# Side-chain replacements in a minibinder against chemotaxis protein CheW

Target, CheW: MTNQVAAQIDAAAAGSNQMLTFTLGDETYGVDILRVQEIRGWQPVTRIPQAPSHVLGVLNLRGSIVPIVDLRMRFNLQHAEYTPLTVIIVLSVQSPIGRRDFGVVVDGVSDVIDVAANDVKPAPEFGAHVSTEFIEGLAAVSGRMVMLLDIDQLIGADVTGVALNPAA

Starting binder: DYMYTFFQIAKGMQRSGGKNLEEYYRRLERLLEEMEREADTPDDRRELRIAKRLLRKFKRRLERRQ

In silico complex, binder last:
């Protein structure tokens, strides 16, 4: 048994992240699969009065109240239709006040891919309508371009007020 | 909570660094069989379709790794 070769293979696998990819419009995005708690088909949610428009409301998941954010609306996309492909991806997000679950509405789940850290390129800022502060980088995997989301920055920046406001 | 369990298994597979992939696939397949036996609403069937598609994607990953 070649322990050194096995260790090299294990280190390469540990240095790459398996990403769940999904679509928003014509674009493909990815999140670390270790952050995914579940995927559900779209369902109507309980509205939060006076929340930002992209914060659709909450769901009760296993006793926890989970805020639901529509990423199509968050990114100001023109098409926020609900179809049989529309899903809610429940993500574990790290915030200054701890780990929280958030659901994100996307147009559909695409694939699971492997992305090595050194294959991630900086996102270009030319003409971009999605703020690059929410994009960790770009990966070209199997001929597809995937925008890797920084979900901690994305969710923490906008919906922290929802999580912090109501009870206070 | 079949989808929650599905992703707990998938995350275990990722954390294993590629070890015991066939065992993880077998666990996912057994979970899908239970989901299919107990699916009785449109939402259950939709989630089953999603899980089946994702398992096919995981299996393609195994084929590409071999």
């Amino acid at each position: 048994m070649t322990n050194q070769v096995a260790a090299q293979i294990d280190a390469a696998a540990a240095g790459s992240n398996q990403m769940l990819t999904f679509t928003l419009g014509d674009e493909t995005y990815g999140v670390d699969i270790l952050r995914v708690q579940e995927i559900r088909g779209w369902q109507p949610v309980t509205r939060i009065p006076q929340a930002p428009s992209h914060v659709l409301g909450v769901l009760n998941l296993r006793g926890s109240i989970v805020p639901i954010v529509d990423l199509r609306m968050r990114f100001n996309l023109q098409h926020a239709e609900y179809t049989p492909l529309t899903v809610i991806i429940v993500l574990s997000v790290q915030s200054p006040i701890g780990r929280r679950d958030f659901g994100v509405v996307v147009d559909g789940v695409s694939d699971v891919i492997d992305v090595a850290a050194n294959d991630v390129k900086p996102a270009p800022e030319f003409g971009a309508h999605v703020s690059t502060e929410f994009i960790e980088g770009l990966a070209a995997v199997s001929g597809r371009m995937v925008m890797l989301l920084d979900i901690d920055q994305l969710i923490g920046a906008d919906v922290t007020g929802v999580a912090l406001n109501p009870a206070a | 909570d079949y989808m929650y369990t599905f992703f707990q298994i998938a995350k275990g597979m990722q954390r294993s660094g590629g070890k015991n992939l066939e065992e993880y696939y077998r666990r996912l397949e057994r979970l899908l069989e239970e989901m299919e036996r107990e699916a009785d609403t449109p939402d259950d069937r939709r989630e089953l379709r999603i899980a089946k598609r994702l398992l096919r994607k995981f299996k393609r990953r195994l084929e590409r790794r071999q």

All structures and effects described here were predicted by computation, and none was measured.

## 1. F7->L and K19->F

Carrying F7->L and K19->F, the binder was predicted to bind far more weakly than the starting design, which remained the running best. F7, in the binder's first helix, had rested against target V36, Q37, E38 and I39, while K19, in a binder loop, had formed a salt bridge with target D10. Leucine offers less surface than an aromatic ring, and phenylalanine cannot pair with a carboxylate. The new complex could not be modelled reliably, and either change may have been responsible.

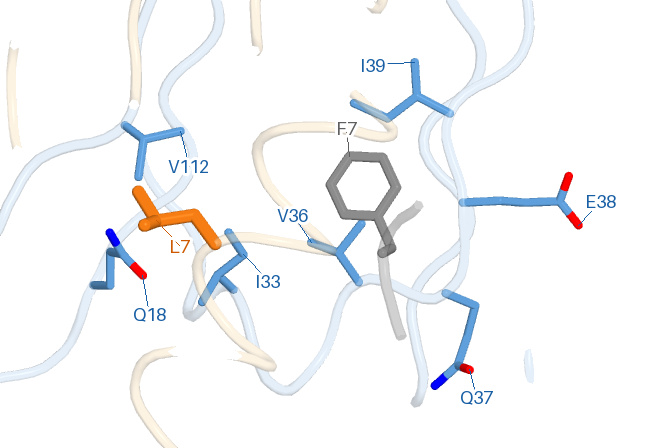
F7->L overlaid on the earlier pose near target V36 to I39, with the old side chain gray, the new one orange and target residues blue. The close-ups each come from a single predicted structure, whose polar contacts are dashed; the discussion ignores those that don't recur across predictions.

## 2. Y4->Q and K57->H

With Y4->Q and K57->H, predicted affinity was severely compromised. Binder Y4, in the first helix, had lain against target Q37 and R62, and K57, in the third, against target D111. The replacements removed an aromatic face and a long cationic side chain suited to an acidic neighbour. No dependable binding mode emerged, and their effects could not be separated.

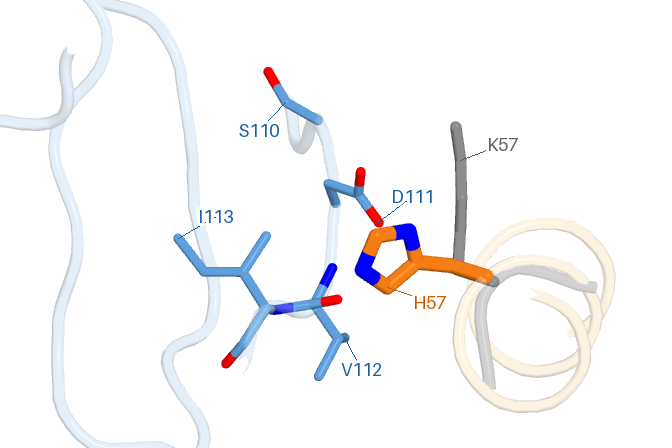
K57->H overlaid on the earlier pose beside target D111 and V112.

## 3. K19->P and R46->Q

K19->P and R46->Q together were expected to weaken the complex greatly. Binder R46, in the third helix, had touched target G41 and P84 and hydrogen-bonded to the backbone of P84 and T86. Glutamine can also form hydrogen bonds but has less reach, while proline at 19 gives up the salt bridge to target D10 and constrains the loop. The binder's placement became uncertain, leaving the cause unresolved.

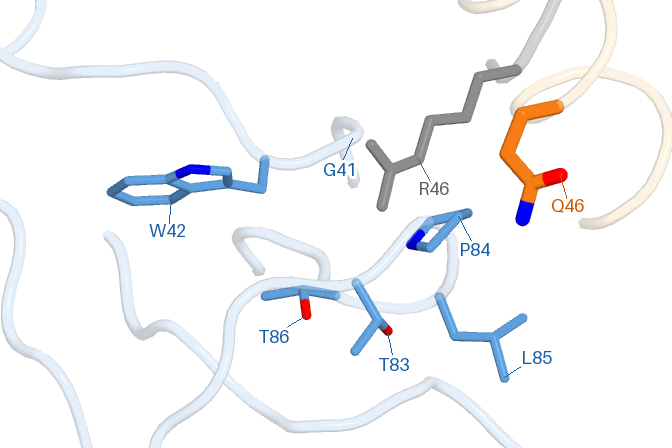
R46->Q near target G41, P84 and T86.

## 4. F7->L and K57->L

A binder bearing F7->L and K57->L was probably weaker than the running best. The replacements took the ring away from target V36 to I39 and the positive charge away from target D111, and no trustworthy pose resulted. The predicted loss was milder than in design 1, which shared F7->L, but neither design isolated that replacement.

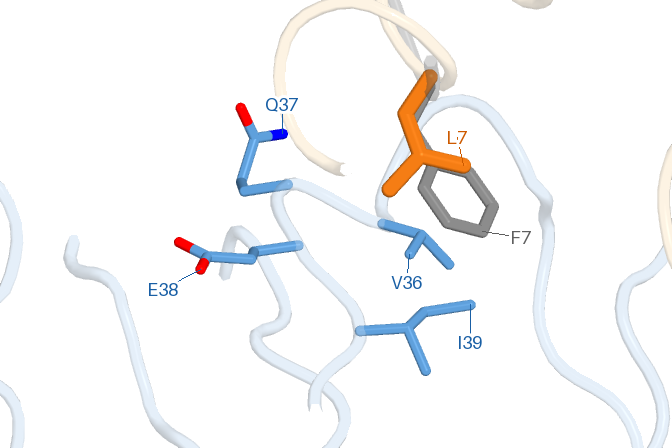
F7->L beside target V36, Q37, E38 and I39.

## 5. Q14->Y and R61->K

Predicted affinity fell sharply with Q14->Y and R61->K. Binder Q14, in the first helix, had hydrogen-bonded to the backbone of target S16 and touched Q18 and L34. Binder R61, in the third, had met target Q18 and formed a salt bridge with D114. Tyrosine's bulk or lysine's shorter reach might have disturbed this region, but the model was too uncertain to say.

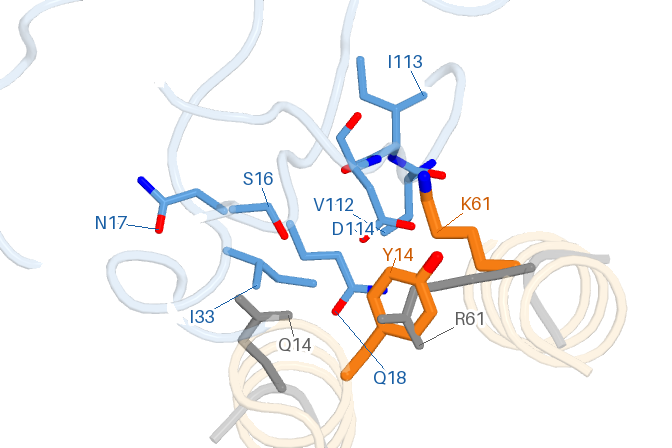
Q14->Y and R61->K overlaid on the earlier pose near target S16, Q18 and D114.

## 6. Y4->G

Y4->G was expected to destabilise the complex severely. Glycine removed the ring that had covered target Q37 and R62, and the binder no longer had a well-defined position. This lone replacement suggested that Y4 mattered, whether through its contacts or because glycine also tends to loosen a helix.

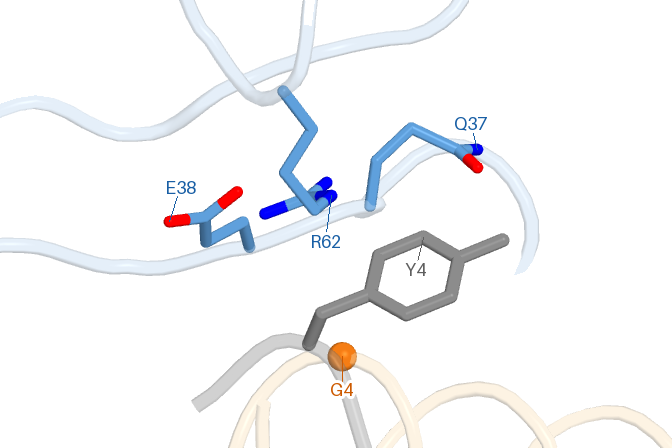
Y4->G beside target Q37, E38 and R62.

## 7. F58->Y and R65->G

Carrying F58->Y and R65->G, the binder was probably much weaker than the running best. Both positions lay in its third helix, where F58 had contacted the hydrophobic target residues I33 and V112, and R65 had paired with target D114. A hydroxyl may be costly in such nonpolar surroundings, and glycine cannot form a salt bridge. Without a reliable pose, both explanations remained open.

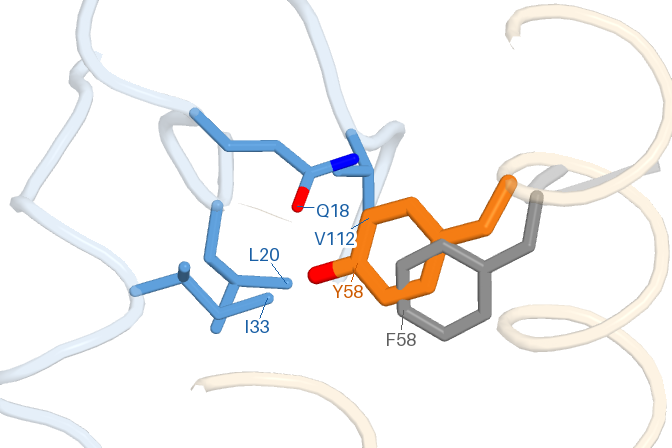
F58->Y overlaid on the earlier pose near target L20, I33 and V112.

## 8. K11->H and D43->V

Predicted affinity improved with K11->H and D43->V, and this design became the running best. Binder K11, in the first helix, had touched target I33 and L34 and hydrogen-bonded to Q37 and the V36 backbone. H11 kept the L34 contact and the V36 bond, and exchanged the Q37 bond for one to the I33 backbone. In the binder's third helix, D43 had made no consistent target contact, whereas V43 grazed target G41 and W42. A more rigid hydrogen-bonding group at 11 or the removal of charge at 43 could have helped.

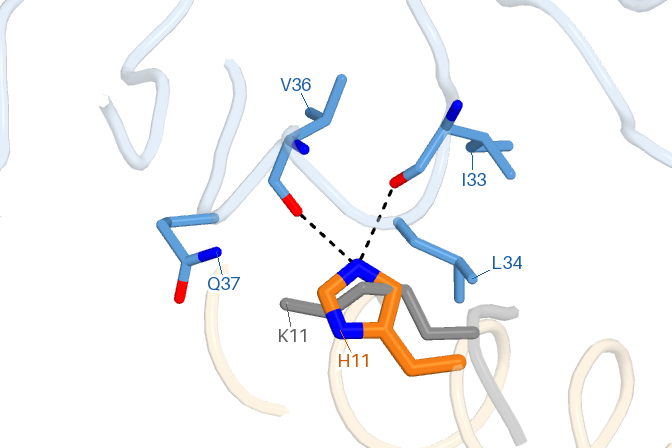
K11->H among target I33, L34, V36 and Q37.

## 9. Y4->N and Q14->W

The pair Y4->N and Q14->W was expected to weaken the complex greatly. In the running best, binder Y4 lay against target E38 and R62, and Q14 against target Q18 and L34. Asparagine is too small to reproduce the ring's coverage, and tryptophan may have been too large. No credible pose was obtained, consistent with the earlier changes at these positions, although neither replacement could be blamed alone.

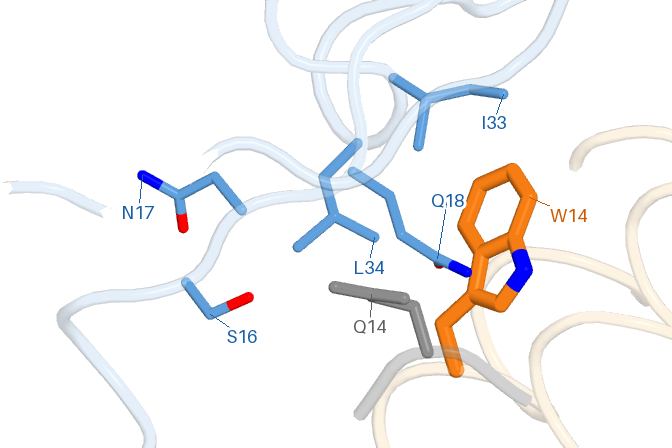
Q14->W near target Q18, I33 and L34.

## 10. H11->V

With H11->V, the binder was predicted to be far weaker than the running best, and its placement became unreliable. H11 had hydrogen-bonded to the backbone of target I33 and V36 while touching L34. Lysine had also bonded to the V36 backbone, which a valine side chain cannot do. The position therefore seemed to need a donor with sufficient reach, despite its hydrophobic neighbours.

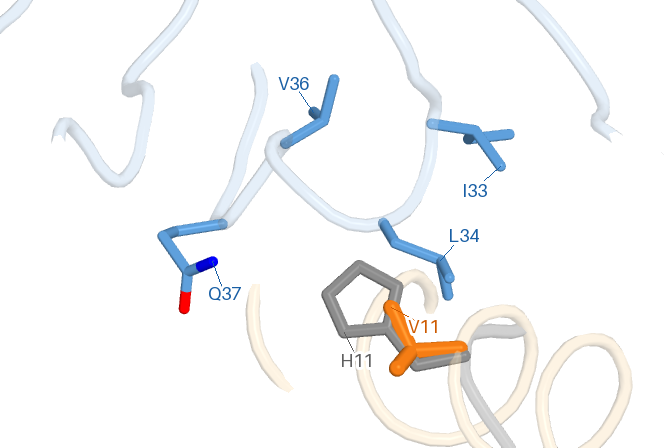
H11->V overlaid on the earlier pose beside target I33, L34 and V36.

## 11. E47->H and K57->E

Computed affinity was heavily compromised by E47->H and K57->E. Binder E47, in the third helix, had touched target R40 and hydrogen-bonded to the G41 backbone. Binder K57 had contacted target V112 and formed a salt bridge with D111. Reversing that charge plausibly introduced repulsion, but histidine at 47 may also have fitted poorly, and the uncertain model could not distinguish them.

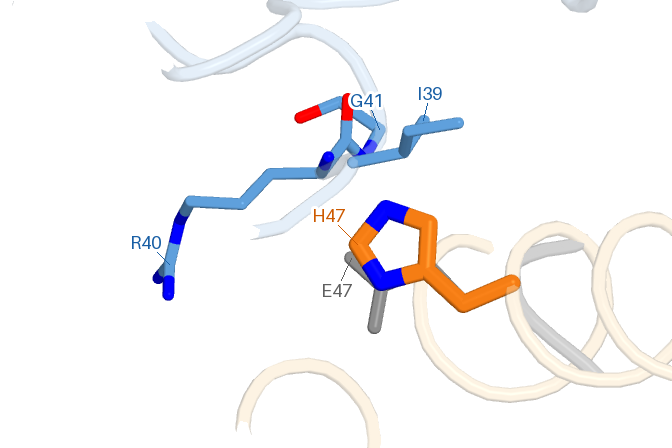
E47->H overlaid on the earlier pose near target I39, R40 and G41.

## 12. D1->E

D1->E was expected to weaken the complex. At the binder's N-terminus, D1 had formed a salt bridge with target R62. The longer glutamate paired with target R40 instead and came close to the like-charged E38. Elsewhere, binder R46 gained contact with target L85, while binder Q14 lost target L34. The exchange of partners and the nearby negative charge may together have been unfavourable.

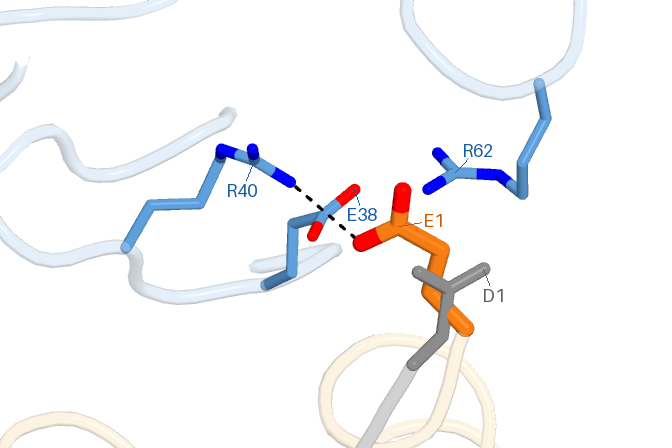
D1->E among target E38, R40 and R62.

## 13. R46->Q

Carrying R46->Q, the binder was probably far stronger, and it became the running best. R46 had touched target P84 and hydrogen-bonded to its backbone. Q46 instead lay against target L85 and V109 and bonded to the V109 backbone. The pose shifted, bringing binder P42 against target L85 and binder V43 against target L85 and V87. Binder H11 lost its bond to target I33, and binder E47 its contacts with target R40 and G41.

The shorter, neutral side chain may have let this end of the third helix settle against the target's hydrophobic residues. The same replacement had appeared in design 3, so the predicted loss there probably reflected K19->P or the absence of H11 and V43.

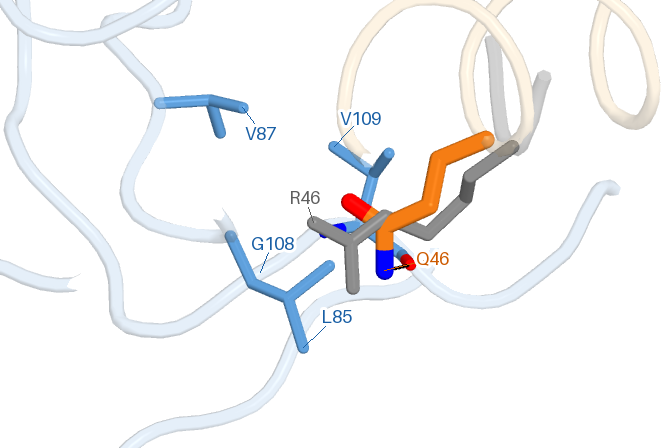
R46->Q near target L85, V87 and V109, with the old binder overlaid on the new pose.

## 14. F7->V and L54->E

Predicted affinity dropped steeply with F7->V and L54->E. Binder F7 now spanned target I33 and V36 to I39, and L54, in the third helix, lay against target V112. Valine would cover much less of that surface, while glutamate would place a charge against a nonpolar side chain. Either could explain why no convincing complex was modelled.

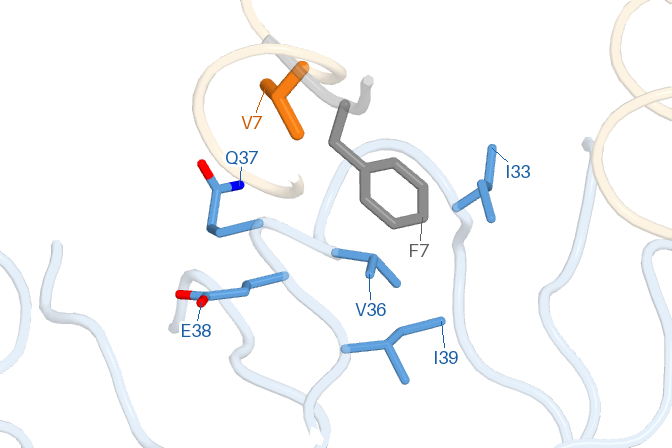
F7->V overlaid on the earlier pose beside target I33 and V36 to I39.

## 15. R53->Y

R53->Y was expected to weaken the complex substantially. Binder R53, in the third helix, had formed a salt bridge with target D111 and touched V112. Tyrosine kept the V112 contact and hydrogen-bonded to target D114, but the salt bridge disappeared. Binder P42 and Q46 also lost contact with target L85, and binder I50 with target D111. The arginine's charge pairing thus appeared to help seat the whole helix.

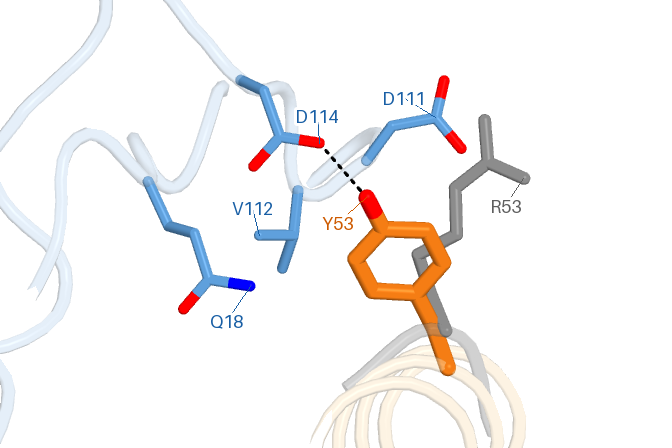
R53->Y near target D111, V112 and D114.

## 16. E47->Q

With E47->Q, the binder was predicted to be stronger, and it became the running best. E47 had merely rested against target I39, whereas Q47 hydrogen-bonded to its backbone. Binder Q46 gained a bond to the target L85 backbone and binder I50 reached target I39, although binder V43 lost target L85. Unlike a carboxylate, an amide can donate a hydrogen bond and carries no charge to bury, which probably suited this target strand.

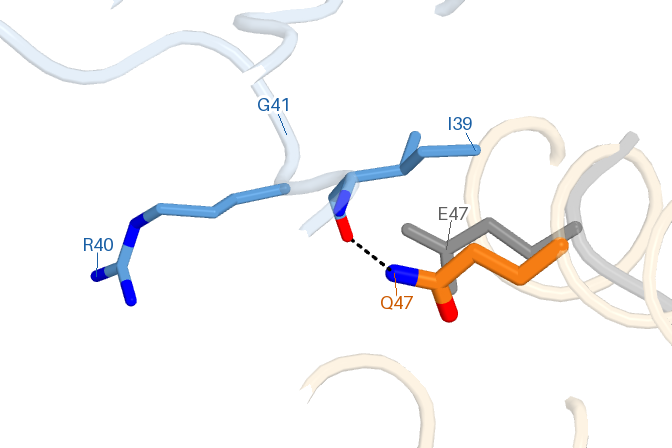
E47->Q beside target I39, R40 and G41.

## 17. D1->S and K59->L

Predicted affinity was essentially unaltered by D1->S and K59->L, so neither was kept. Binder D1 by now sat near the like-charged target E38, and serine formed a hydrogen bond there instead. Position 59, in the binder's third helix, made no persistent target contact with either side chain. The contacts did not explain the lack of gain, though a mobile terminus may contribute little.

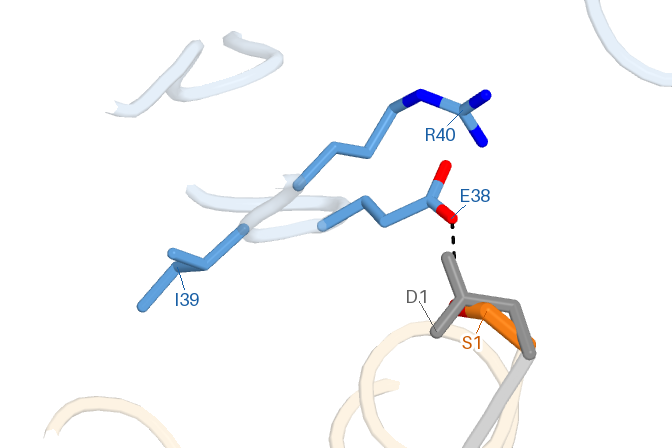
D1->S near target E38 and R40.

## 18. Q8->R

Q8->R was expected to leave the complex about as stable as before, and was not kept. Binder Q8, in the first helix, had only brushed target Q37, and arginine found no lasting partner. The position appeared to be peripheral.

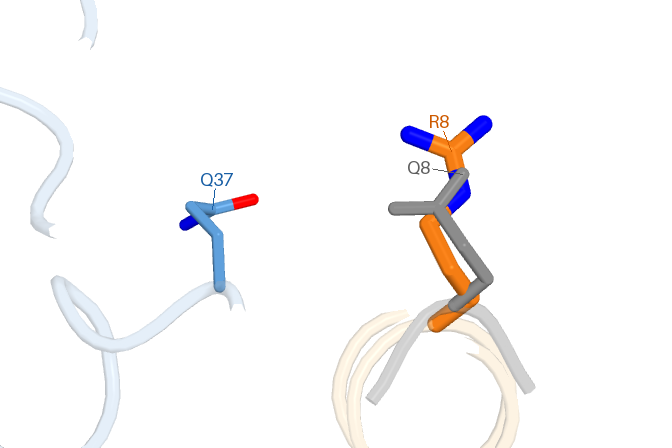
Q8->R near target Q37.

## 19. I50->V

Carrying I50->V, the binder was probably little different from the running best, which was retained. Binder I50 had contacted target L20, I39, V109, D111 and V112. Valine, one methylene smaller, lost V109 and D111 but kept L20, I39 and V112, suggesting that these hydrophobic contacts were the more important ones.

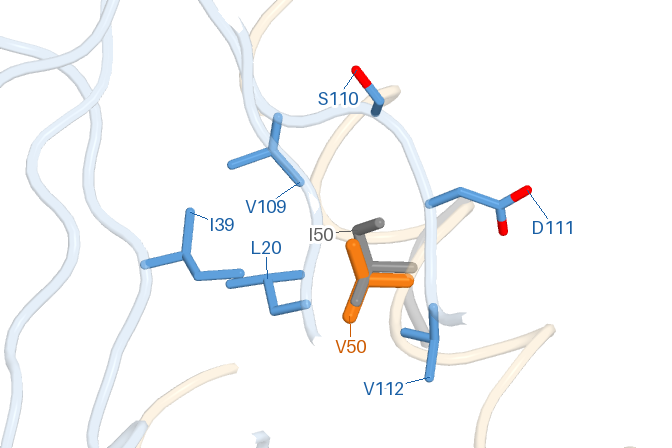
I50->V among target L20, I39, V109, D111 and V112.

## What the predictions favoured against CheW

The best design overall was design 16, which combined K11->H, D43->V, R46->Q and E47->Q. Its interface was modelled with confidence, and it was predicted to bind far more strongly than the starting binder.

Final binder: DYMYTFFQIAHGMQRSGGKNLEEYYRRLERLLEEMEREADTPVDRQQLRIAKRLLRKFKRRLERRQ

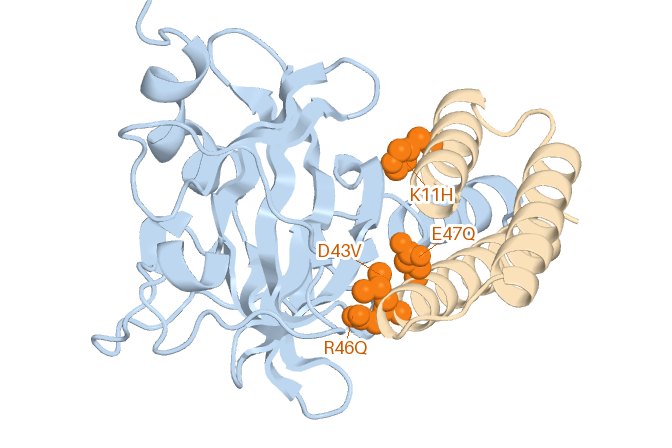
The final complex, with the target pale blue, the binder pale orange and side chains that differ from the start as orange spheres.

The predictions favoured an interface carried by the binder's first and third helices. In the first, they favoured an aromatic Y4 against target E38 and R62, and a hydrogen-bond donor such as H11 facing the target V36 backbone. Keeping F7 over target I33 and V36 to I39, and Q14 beside target L34, also seemed preferable, although these were only changed alongside other residues.

In the third helix, neutral amides at 46 and 47 were favoured for bonding to the backbone of target L85, V109 and I39, with binder P42 and V43 making nonpolar contacts nearby. Position 50 accepted isoleucine or valine against target L20, I39 and V112. Arginine at 53 was favoured opposite target D111. Evidence from paired replacements more tentatively supported a hydrophobic L54 against target I33 and V112, and a cationic K57, which ended beside target D114.

The clearest changes to avoid were stripping the side chain from binder position 4, placing valine at 11, exchanging the charge at 53 for a ring and lengthening the acid at position 1. The replacements tried at 8 and 59 offered no predicted gain.